# Reading a designed interface, one swap at a time

The target is a monoamine oxidase from Halobacteria, and the sequence shown may be only one domain of it.

Target sequence: MTGSTDDGEETDGGSTDSSYFERLNVGETHRTRGRTITGADVANFAGVSGDFNELHTDAEAMADSQFGERVAHGALVFSVMTELLTVAVARRARRARGLGVDRLRFAAPVFVGHTIHVELEVAGKEHRDHPEATGLVRYGAAAVDQNGDTVCSCELLALVR

The binder is a minibinder, a small helical protein of 64 residues.

Starting design: RSLPEELAGMPPEEALKKGTPNLAFQAMNSADPAGALREAEAEPRYTPEMKRRVREILEEYGVI

The two are predicted to dock like this:
């Protein structure tokens, strides 16, 4: 029983079981795990998307270009970004549902072999008077490469509890 | 951080090597690549050489 009761300090009666939404603070940040974009990822995305542009598929041509290496499709990078975002939010909220994405920008190329992670910031939150949802959160999100450079950015809008 | 701000913190040769593909990539993925190039060409913090190389890339890939 040592230390089980804390300081006896007065608290409001409901603060100890607050939801993830209620515990969030605007300006709070999170960093996801990384993911390396491989040649296989790019080849598979070319097949799924139908985008076989030499930018993504011709290693010899790209080695001679000012890019220096094959470039991942912007949409592939965004797809990986959304997976990392979903895991980060889903692991922290009891319930989360993505409503959409605003201000998607492709800021820098991601080359085959490069690693990205996502940095999230709580940009805003808005309480919802709803039995099953606590609120709406706006996350600023940036995919950041191994050099600390932002390669893709957006704003995620999600309902969370 | 904007691309001009990122490039200002590095040596000119490195800024050219990084900035050229990044700026071209941004323009290629914009809704209006020609408009994006015009904005880039008006930006005084980009060097004339970088602007020239970006235009060449966009022309080579048929984006403009």
């Amino acid at each position: 029983m040592t230390g089980s009761t804390d300081d006896g300090e007065e608290t409001d009666g409901g603060s100890t079981d607050s939801s993830y939404f209620e515990r969030l603070n605007v300006g709070e940040t999170h960093r996801t795990r990384g993911r390396t974009i491989t040649g296989a990822d790019v080849a598979n995305f070319a097949g799924v998307s139908g985008d076989f542009n030499e930018l993504h598929t011709d290693a010899e041509a790209m080695a001679d270009s000012q890019f220096g290496e094959r470039v991942a499709h912007g949409a592939l990078v965004f797809s990986v970004m959304t997976e990392l975002l979903t895991v980060a939010v889903a692991r922290r909220a009891r319930r989360a549902r993505g409503l959409g994405v605003d201000r998607l920008r492709f800021a820098a190329p991601v080359f085959v072999g490069h690693t990205i992670h996502v940095e999230l910031e709580v940009a805003g939150k808005e309480h919802r008077d709803h039995p099953e949802a606590t609120g709406l959160v706006r996350y600023g999100a940036a995919a950041v490469d191994q050099n600390g450079d932002t390669v893709c950015s957006c704003e995620l809008l999600a309902l969370v509890r | 951080r904007s691309l001009p701000e990122e490039l200002a913190g590095m040596p000119p040769e490195e800024a050219l090597k990084k900035g050229t593909p990044n700026l071209a990539f941004q323009a290629m993925n914009s809704a209006d690549p020609a408009g994006a190039l015009r904005e880039a060409e008006a930006e005084p913090r980009y060097t004339p050489e970088m602007k020239r190389r970006v235009r060449e890339i966009l022309e080579e890939y048929g984006v403009i």

Two of its helices do most of the work. On helix 2, F25 sits against the target's V71, F106, A108 and P109, while its neighbor Q26 hydrogen-bonds to the backbone of A107. P21 touches the target's F67, M28 touches L55, N29 touches F106, N22 reaches A108 and P109, and K18 forms a salt bridge with D149. On helix 4, R53 hydrogen-bonds to the target's Q66, I57 covers Q66 and F67, and Y61 lies on E54 and L55. Two spots look awkward: the binder's E6 is near the target's D149 and its E60 is near E54, each pairing negative with negative.

Every structure and every binding effect described here is computed, not measured in a laboratory.

Each mutant below is built from the best design so far and compared with it.

## 1. K18→R/A24→V

This mutant is predicted to bind far worse than the starting design, which remains the best design so far. K18 holds the salt bridge to the target's D149, and A24 sits at the edge of F67. The model finds no reliable placement for the mutant, so its new contacts can't be read. Arginine keeps the positive charge, so the bulkier valine may be the problem, but the pair doesn't settle it.

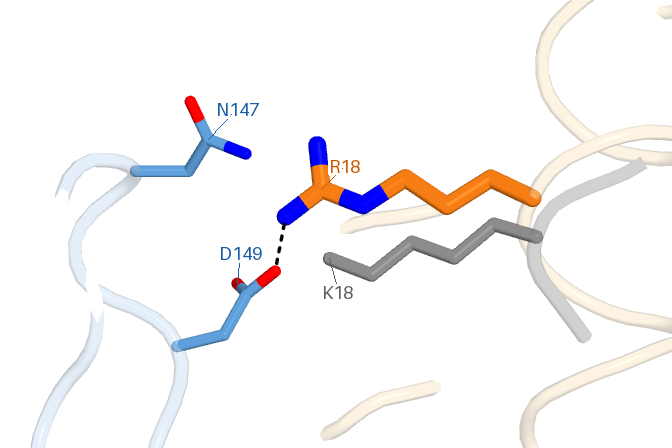
K18→R beside the target's N147 and D149, with the old side chain in gray, the new one in orange and the target's residues in blue. Only one of the repeated predictions is pictured each time, with dashes for its possible hydrogen bonds; the text goes by what most predictions agree on, which may be fewer bonds.

## 2. K18→R/P21→A

This mutant scores about level with the best design so far, which is kept. R18 makes the same salt bridge to the target's D149 that K18 made, and A21 still touches F67 as P21 did. The likely reason for the tie is that the charge at 18 is preserved. It also suggests that K18→R was not what hurt the previous mutant.

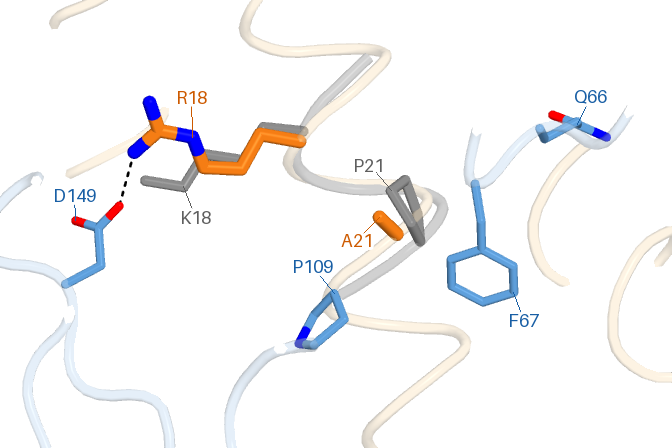
K18→R and P21→A beside the target's Q66, F67, P109 and D149.

## 3. F25→H/R53→I

This mutant ranks far lower than the best design so far, which stays the starting design. F25 fills a greasy patch formed by the target's V71, F106, A108 and P109, and R53 hydrogen-bonds to Q66. The mutant has no trustworthy pose to compare. Histidine is more polar than phenylalanine and may suit that patch less well, though the two swaps were not tested apart.

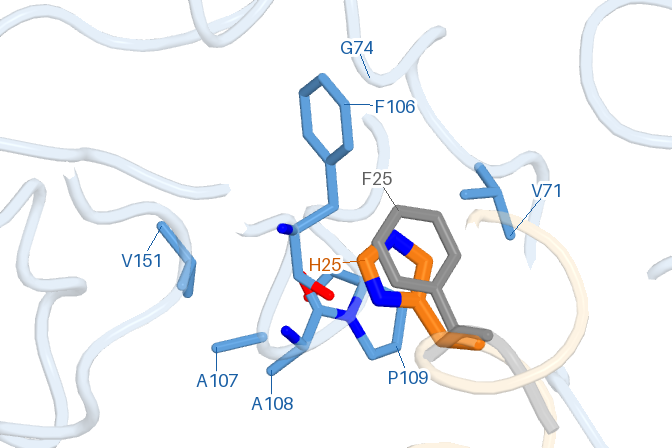
F25→H, laid onto the earlier design's pose, near the target's V71, G74, F106, A107, A108, P109 and V151.

## 4. F25→V/Q26→H

This mutant comes out far behind in the prediction, and the starting design is still the best so far. Both residues serve the same stretch of target: F25 covers V71, F106, A108 and P109, while Q26 hydrogen-bonds to the backbone of A107 and rests on that residue. Again the modelled pose is too uncertain to read. Valine is greasy but much smaller than phenylalanine, so it may fill less of the patch.

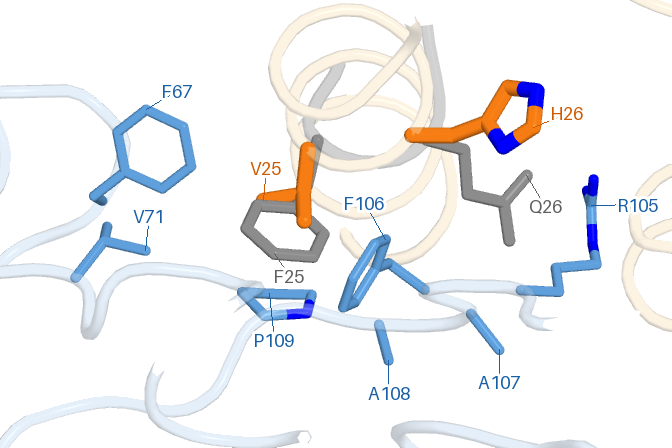
F25→V and Q26→H near the target's F67, V71, R105, F106, A107, A108 and P109.

## 5. K18→W/N29→H

This mutant is predicted to bind far worse, so the starting design is carried on. K18 pairs with the target's D149, and N29 lies against F106. No dependable pose emerges for the mutant. Tryptophan has no positive charge to offer D149, which may be part of the cost, but the effect of N29→H can't be separated from it.

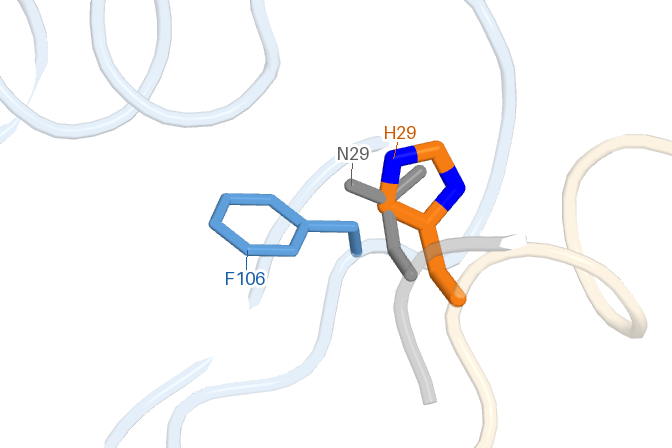
N29→H beside the target's F106.

## 6. E60→R/Y61→F

This mutant ranks higher than the starting design and becomes the best design so far. E60 sat close to the target's E54, like charge near like charge. R60 instead hydrogen-bonds to the backbone of the target's A61 and D64. F61 keeps Y61's contacts with E54 and L55 and adds M62, while the binder's T20 now touches Q66. Removing the charge clash probably helps, but the share owed to each swap is unknown.

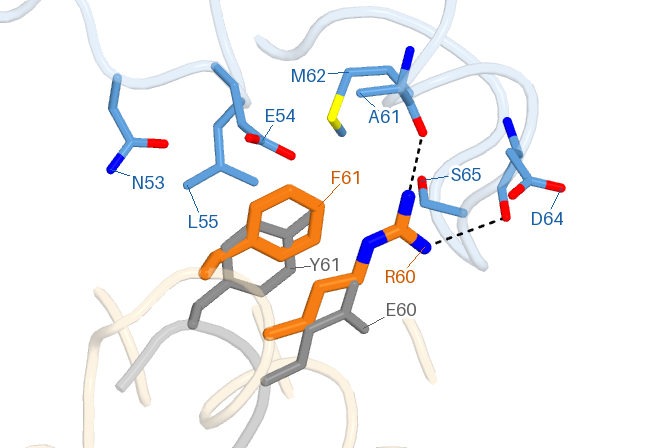
E60→R and Y61→F near the target's N53, E54, L55, A61, M62, D64 and S65.

## 7. P21→F/A24→E

This mutant scores far below the best design so far, which still carries R60 and F61. P21 rests on the target's F67, and A24 only grazes the same residue. The mutant's pose is not resolved with confidence. Both new side chains are much larger than the old ones, so crowding near F67 is a possible reason, though not a demonstrated one.

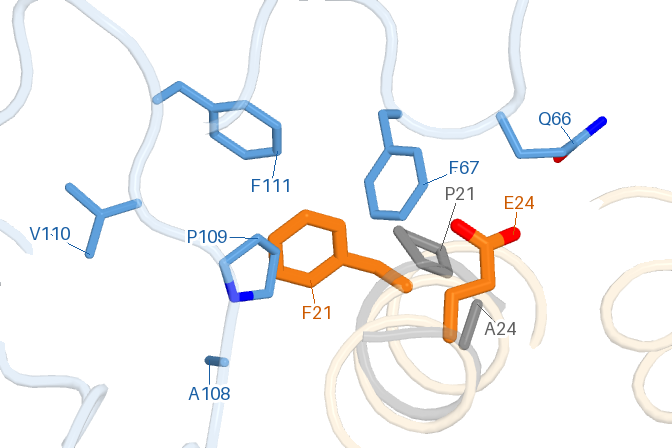
P21→F and A24→E, laid onto the earlier design's pose, near the target's Q66, F67, A108, P109, V110 and F111.

## 8. F25→K/Q26→E

This mutant is predicted to diminish binding by a large margin, and the best design so far is unchanged. F25 covers the target's V71, F106, A108 and P109, and Q26 hydrogen-bonds to the backbone of A107. The prediction offers no firm pose for the replacements. A charged lysine is a poor match for a mostly greasy patch, which may explain part of the drop.

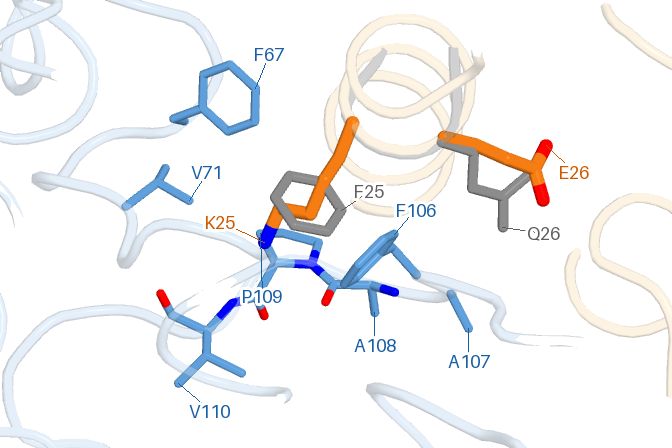
F25→K and Q26→E, laid onto the earlier design's pose, near the target's F67, V71, F106, A107, A108, P109 and V110.

## 9. M28→S/F61→L

This mutant comes out far behind the best design so far, which is retained. M28 now covers the target's L55 and F67, and F61 covers E54, L55 and M62, so both swaps fall around L55. Where the new side chains would sit is not clear from the model. Serine is small and polar, and so probably a weak replacement for methionine here, but F61→L may also contribute.

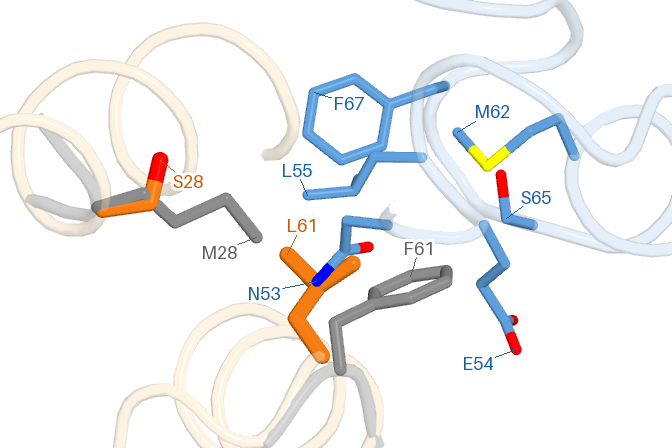
M28→S and F61→L, laid onto the earlier design's pose, near the target's N53, E54, L55, M62, S65 and F67.

## 10. R53→Y/F61→T

This mutant ranks about even with the best design so far, which is kept. Y53 touches the target's Q66 where R53 hydrogen-bonded to it. T61 gives up E54 and M62 but still touches L55, and its own backbone hydrogen-bonds to the target's N53. The binder's N22 also gains contact with A108. These gains may offset the lost aromatic surface at 61.

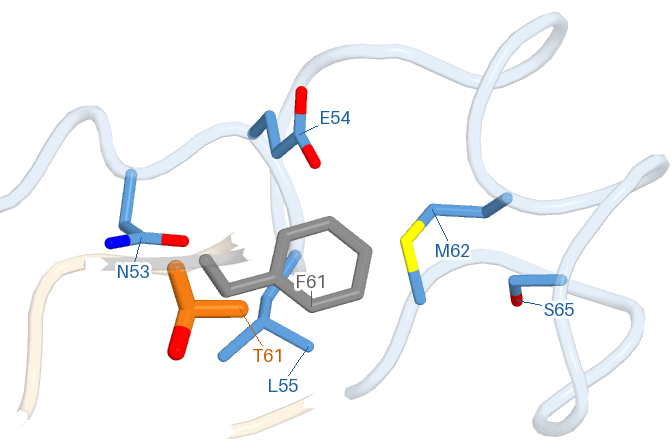
F61→T near the target's N53, E54, L55, M62 and S65.

## 11. P21→R/P48→E

This mutant scores far above the best design so far and replaces it. R21 still touches the target's F67, adds F111, and hydrogen-bonds to the backbone of Q66 and F67. The binder's N22 also reaches A108. Position 48 has no steady target contact before or after. The contacts therefore point toward R21 as the likelier source of the gain, though P48→E was never tested alone.

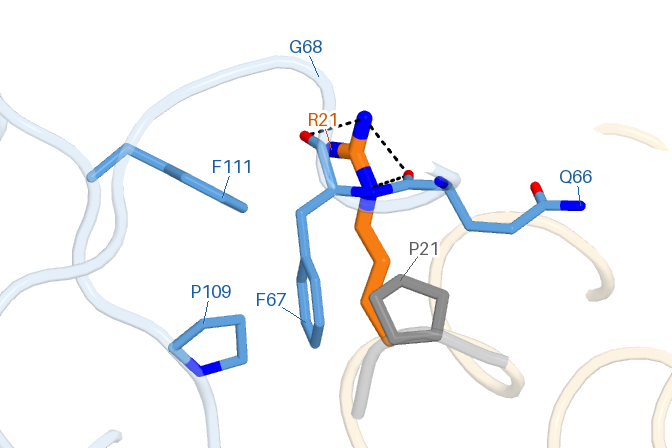
P21→R near the target's Q66, F67, G68, P109 and F111.

## 12. R21→F/F25→M

This mutant is predicted to bind far worse, so the design with R21 and E48 stays the best so far. The whole pose shifts. F21 takes over V71, F106, A108 and P109, the patch F25 held, while M25 touches L55 and F106. The binder's E6 gains a salt bridge with the target's R105, but K18 loses its own with D149 and Q26 loses its hydrogen bond to A107. Those polar losses may outweigh the gain.

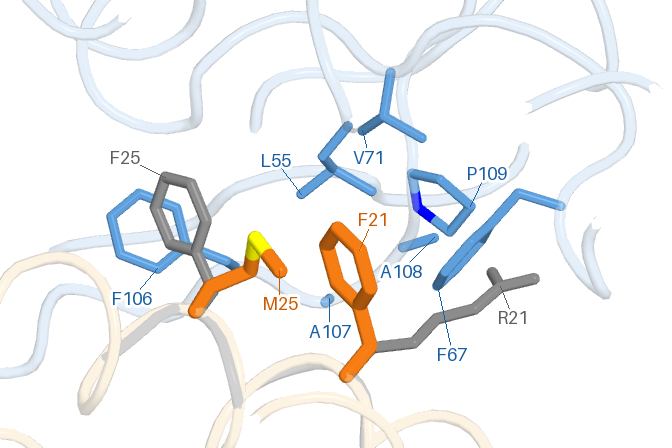
R21→F and F25→M, with the old binder laid onto the new pose, near the target's L55, F67, V71, F106, A107, A108 and P109.

## 13. E6→L/N29→D

This mutant ranks far lower than the best design so far, which is unchanged. E6 sits near the target's D149, two negatives together, and N29 lies against F106. The model gives no confident view of the mutant's contacts. Relieving the like charge at E6 does not rescue the pair. The negative charge of D29 may suit F106 poorly, but nothing here isolates it.

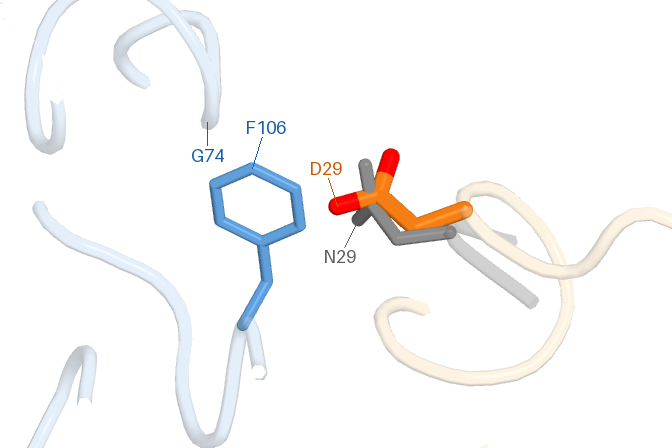
N29→D near the target's G74 and F106.

## 14. R21→E/M28→W

This mutant scores far below the best design so far, which is retained. E21 still touches the target's F67 and F111, and adds P109, but the hydrogen bonds to the backbone of Q66 and F67 are gone. W28 keeps L55 and loses F67, and the binder's F61 lets go of both. R53 gains contact with Q66. Losing R21's hydrogen bonds is a plausible cost, shared with whatever M28→W does.

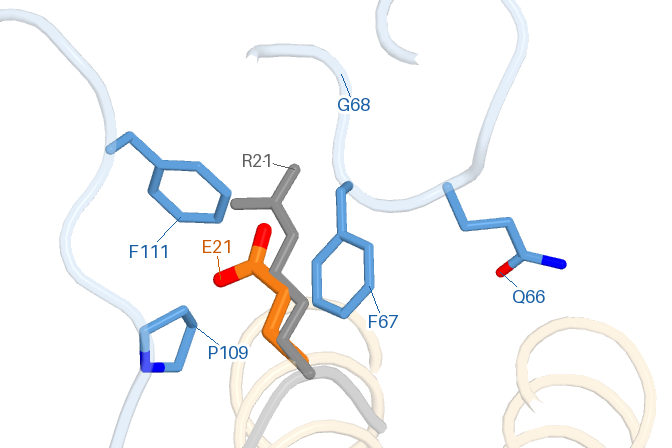
R21→E near the target's Q66, F67, G68, P109 and F111.

## 15. R53→I/I57→V

This mutant comes out ahead in the prediction and becomes the best design so far. R53 had drifted to the edge of the target's Q66, whereas I53 rests on it. V57 keeps Q66 but gives up F67, and the binder's T20 now hydrogen-bonds to Q66. Better cover of Q66 may be the reason. R53→I also appeared in mutant 3, so that failure more likely came from F25→H, although the surrounding design has since changed.

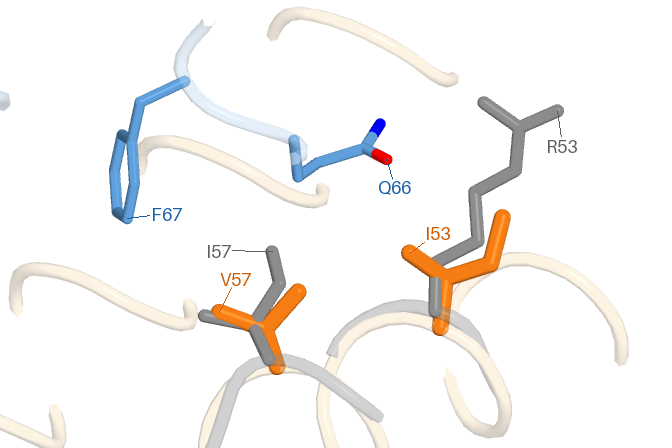
R53→I and I57→V beside the target's Q66 and F67.

## 16. R21→A/M28→L

This mutant is predicted to bind worse than the best design so far, which now carries I53 and V57 and is kept. A21 only grazes the target's F67 and P109, and the hydrogen bonds to the backbone of Q66 and F67 disappear. L28 holds the same two residues as M28, L55 and F67. The contacts thus suggest that the short side chain at 21 accounts for much of the loss.

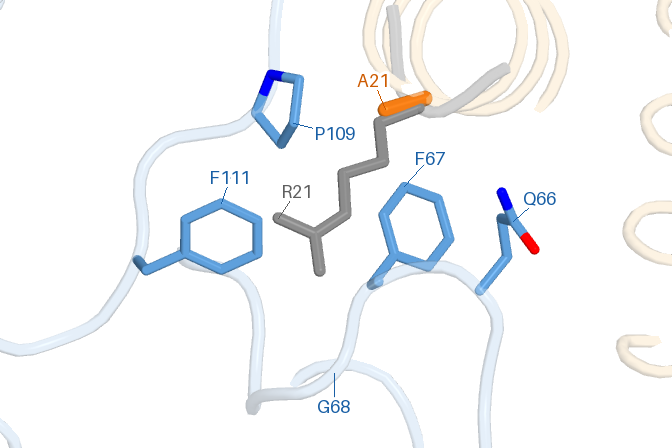
R21→A near the target's Q66, F67, G68, P109 and F111.

## 17. Q26→L/M28→W

This mutant ranks far lower, and the best design so far stands. L26 still touches the target's A107 but cannot replace Q26's side-chain hydrogen bond to its backbone, a likely part of the cost. W28 keeps both L55 and F67, and A24 gains F67. Elsewhere the binder loses N22's contact with A108, N29's with F106, and R60's salt bridge with E54.

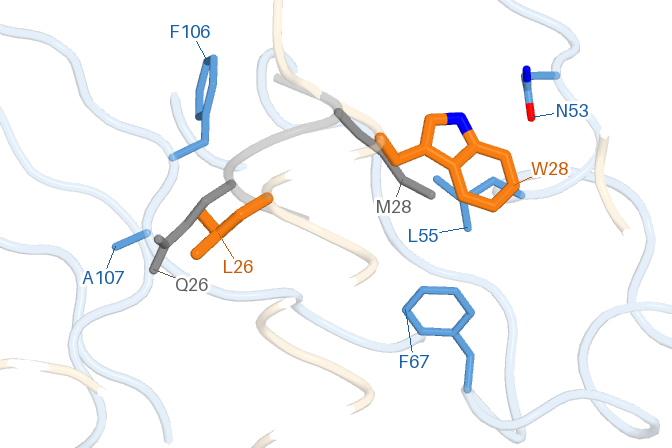
Q26→L and M28→W near the target's N53, L55, F67, F106 and A107.

## 18. R21→M/N22→L

This mutant is predicted to diminish binding greatly, and the best design so far is kept. M21 touches the target's F67, P109 and F111 but lacks R21's hydrogen bonds to the backbone of Q66 and F67, which may explain part of the drop. L22 keeps A108. Nearby, F25 trades V71 for F67 and A107, Q26 no longer rests on A107, and N29 leaves F106.

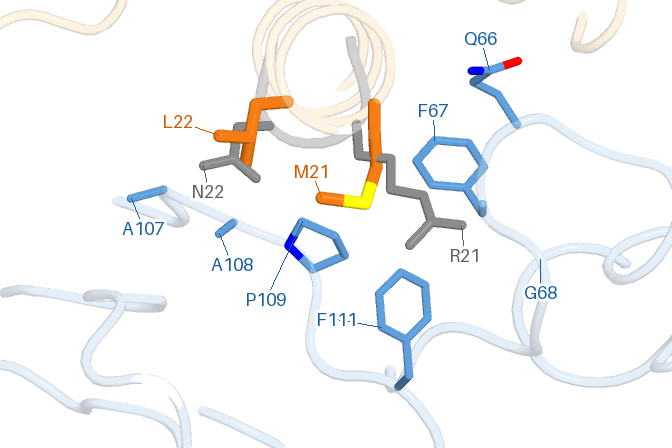
R21→M and N22→L near the target's Q66, F67, G68, A107, A108, P109 and F111.

## The final design

The overall best is the design from mutant 15, which carries R21, E48, I53, V57, R60 and F61. It is predicted to bind far better than the starting design.

Final design: RSLPEELAGMPPEEALKKGTRNLAFQAMNSADPAGALREAEAEPRYTEEMKRIVREVLERFGVI

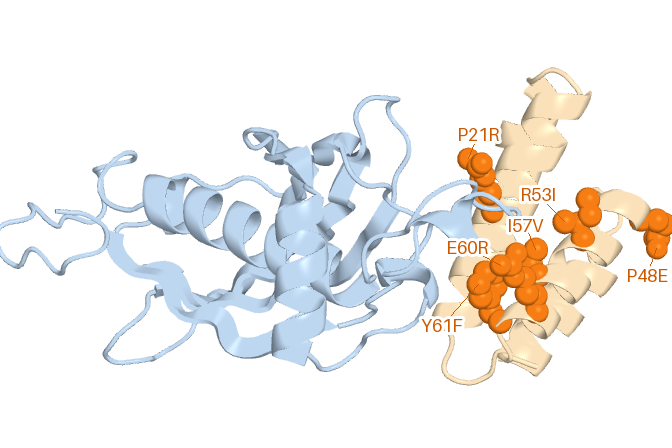
The whole final complex, with the target in pale blue, the binder in pale orange and the side chains that differ from the start as orange spheres.

## What this target wants from a binder

The predictions favor a large aromatic at 25, set against the target's V71, F106, A108 and P109. Histidine, valine, lysine and methionine all fell far behind there, though always alongside a second swap. Next to it, they favor glutamine at 26, whose side chain bonds to the backbone of A107. Histidine, glutamate and leucine each appeared only in failing pairs.

At 21, arginine looks best: it combines hydrogen bonds to the backbone of Q66 and F67 with contact to F67 and F111. Once it was in place, phenylalanine, glutamate, alanine and methionine all ranked lower, again in pairs. At 28, methionine over L55 and F67 outlasted serine, tryptophan and leucine, with leucine's pair losing least.

Charge matters at the edges. A positive residue at 18 suits the target's D149, and lysine and arginine look interchangeable. Arginine at 60 suits the acidic E54 better than glutamate seems to. Position 61 is more forgiving, since a pair containing threonine held level. Around Q66, isoleucine at 53 with valine at 57 is favored as a pair.

What to avoid, with the same caution about paired swaps, is polar or undersized replacements at 25, larger side chains at 24, and changes to N29, where both histidine and aspartate sat in failing pairs. Greasy contact alone also seems insufficient: leucine at 26 and methionine at 21 kept contact with the target, yet their mutants still fell far behind.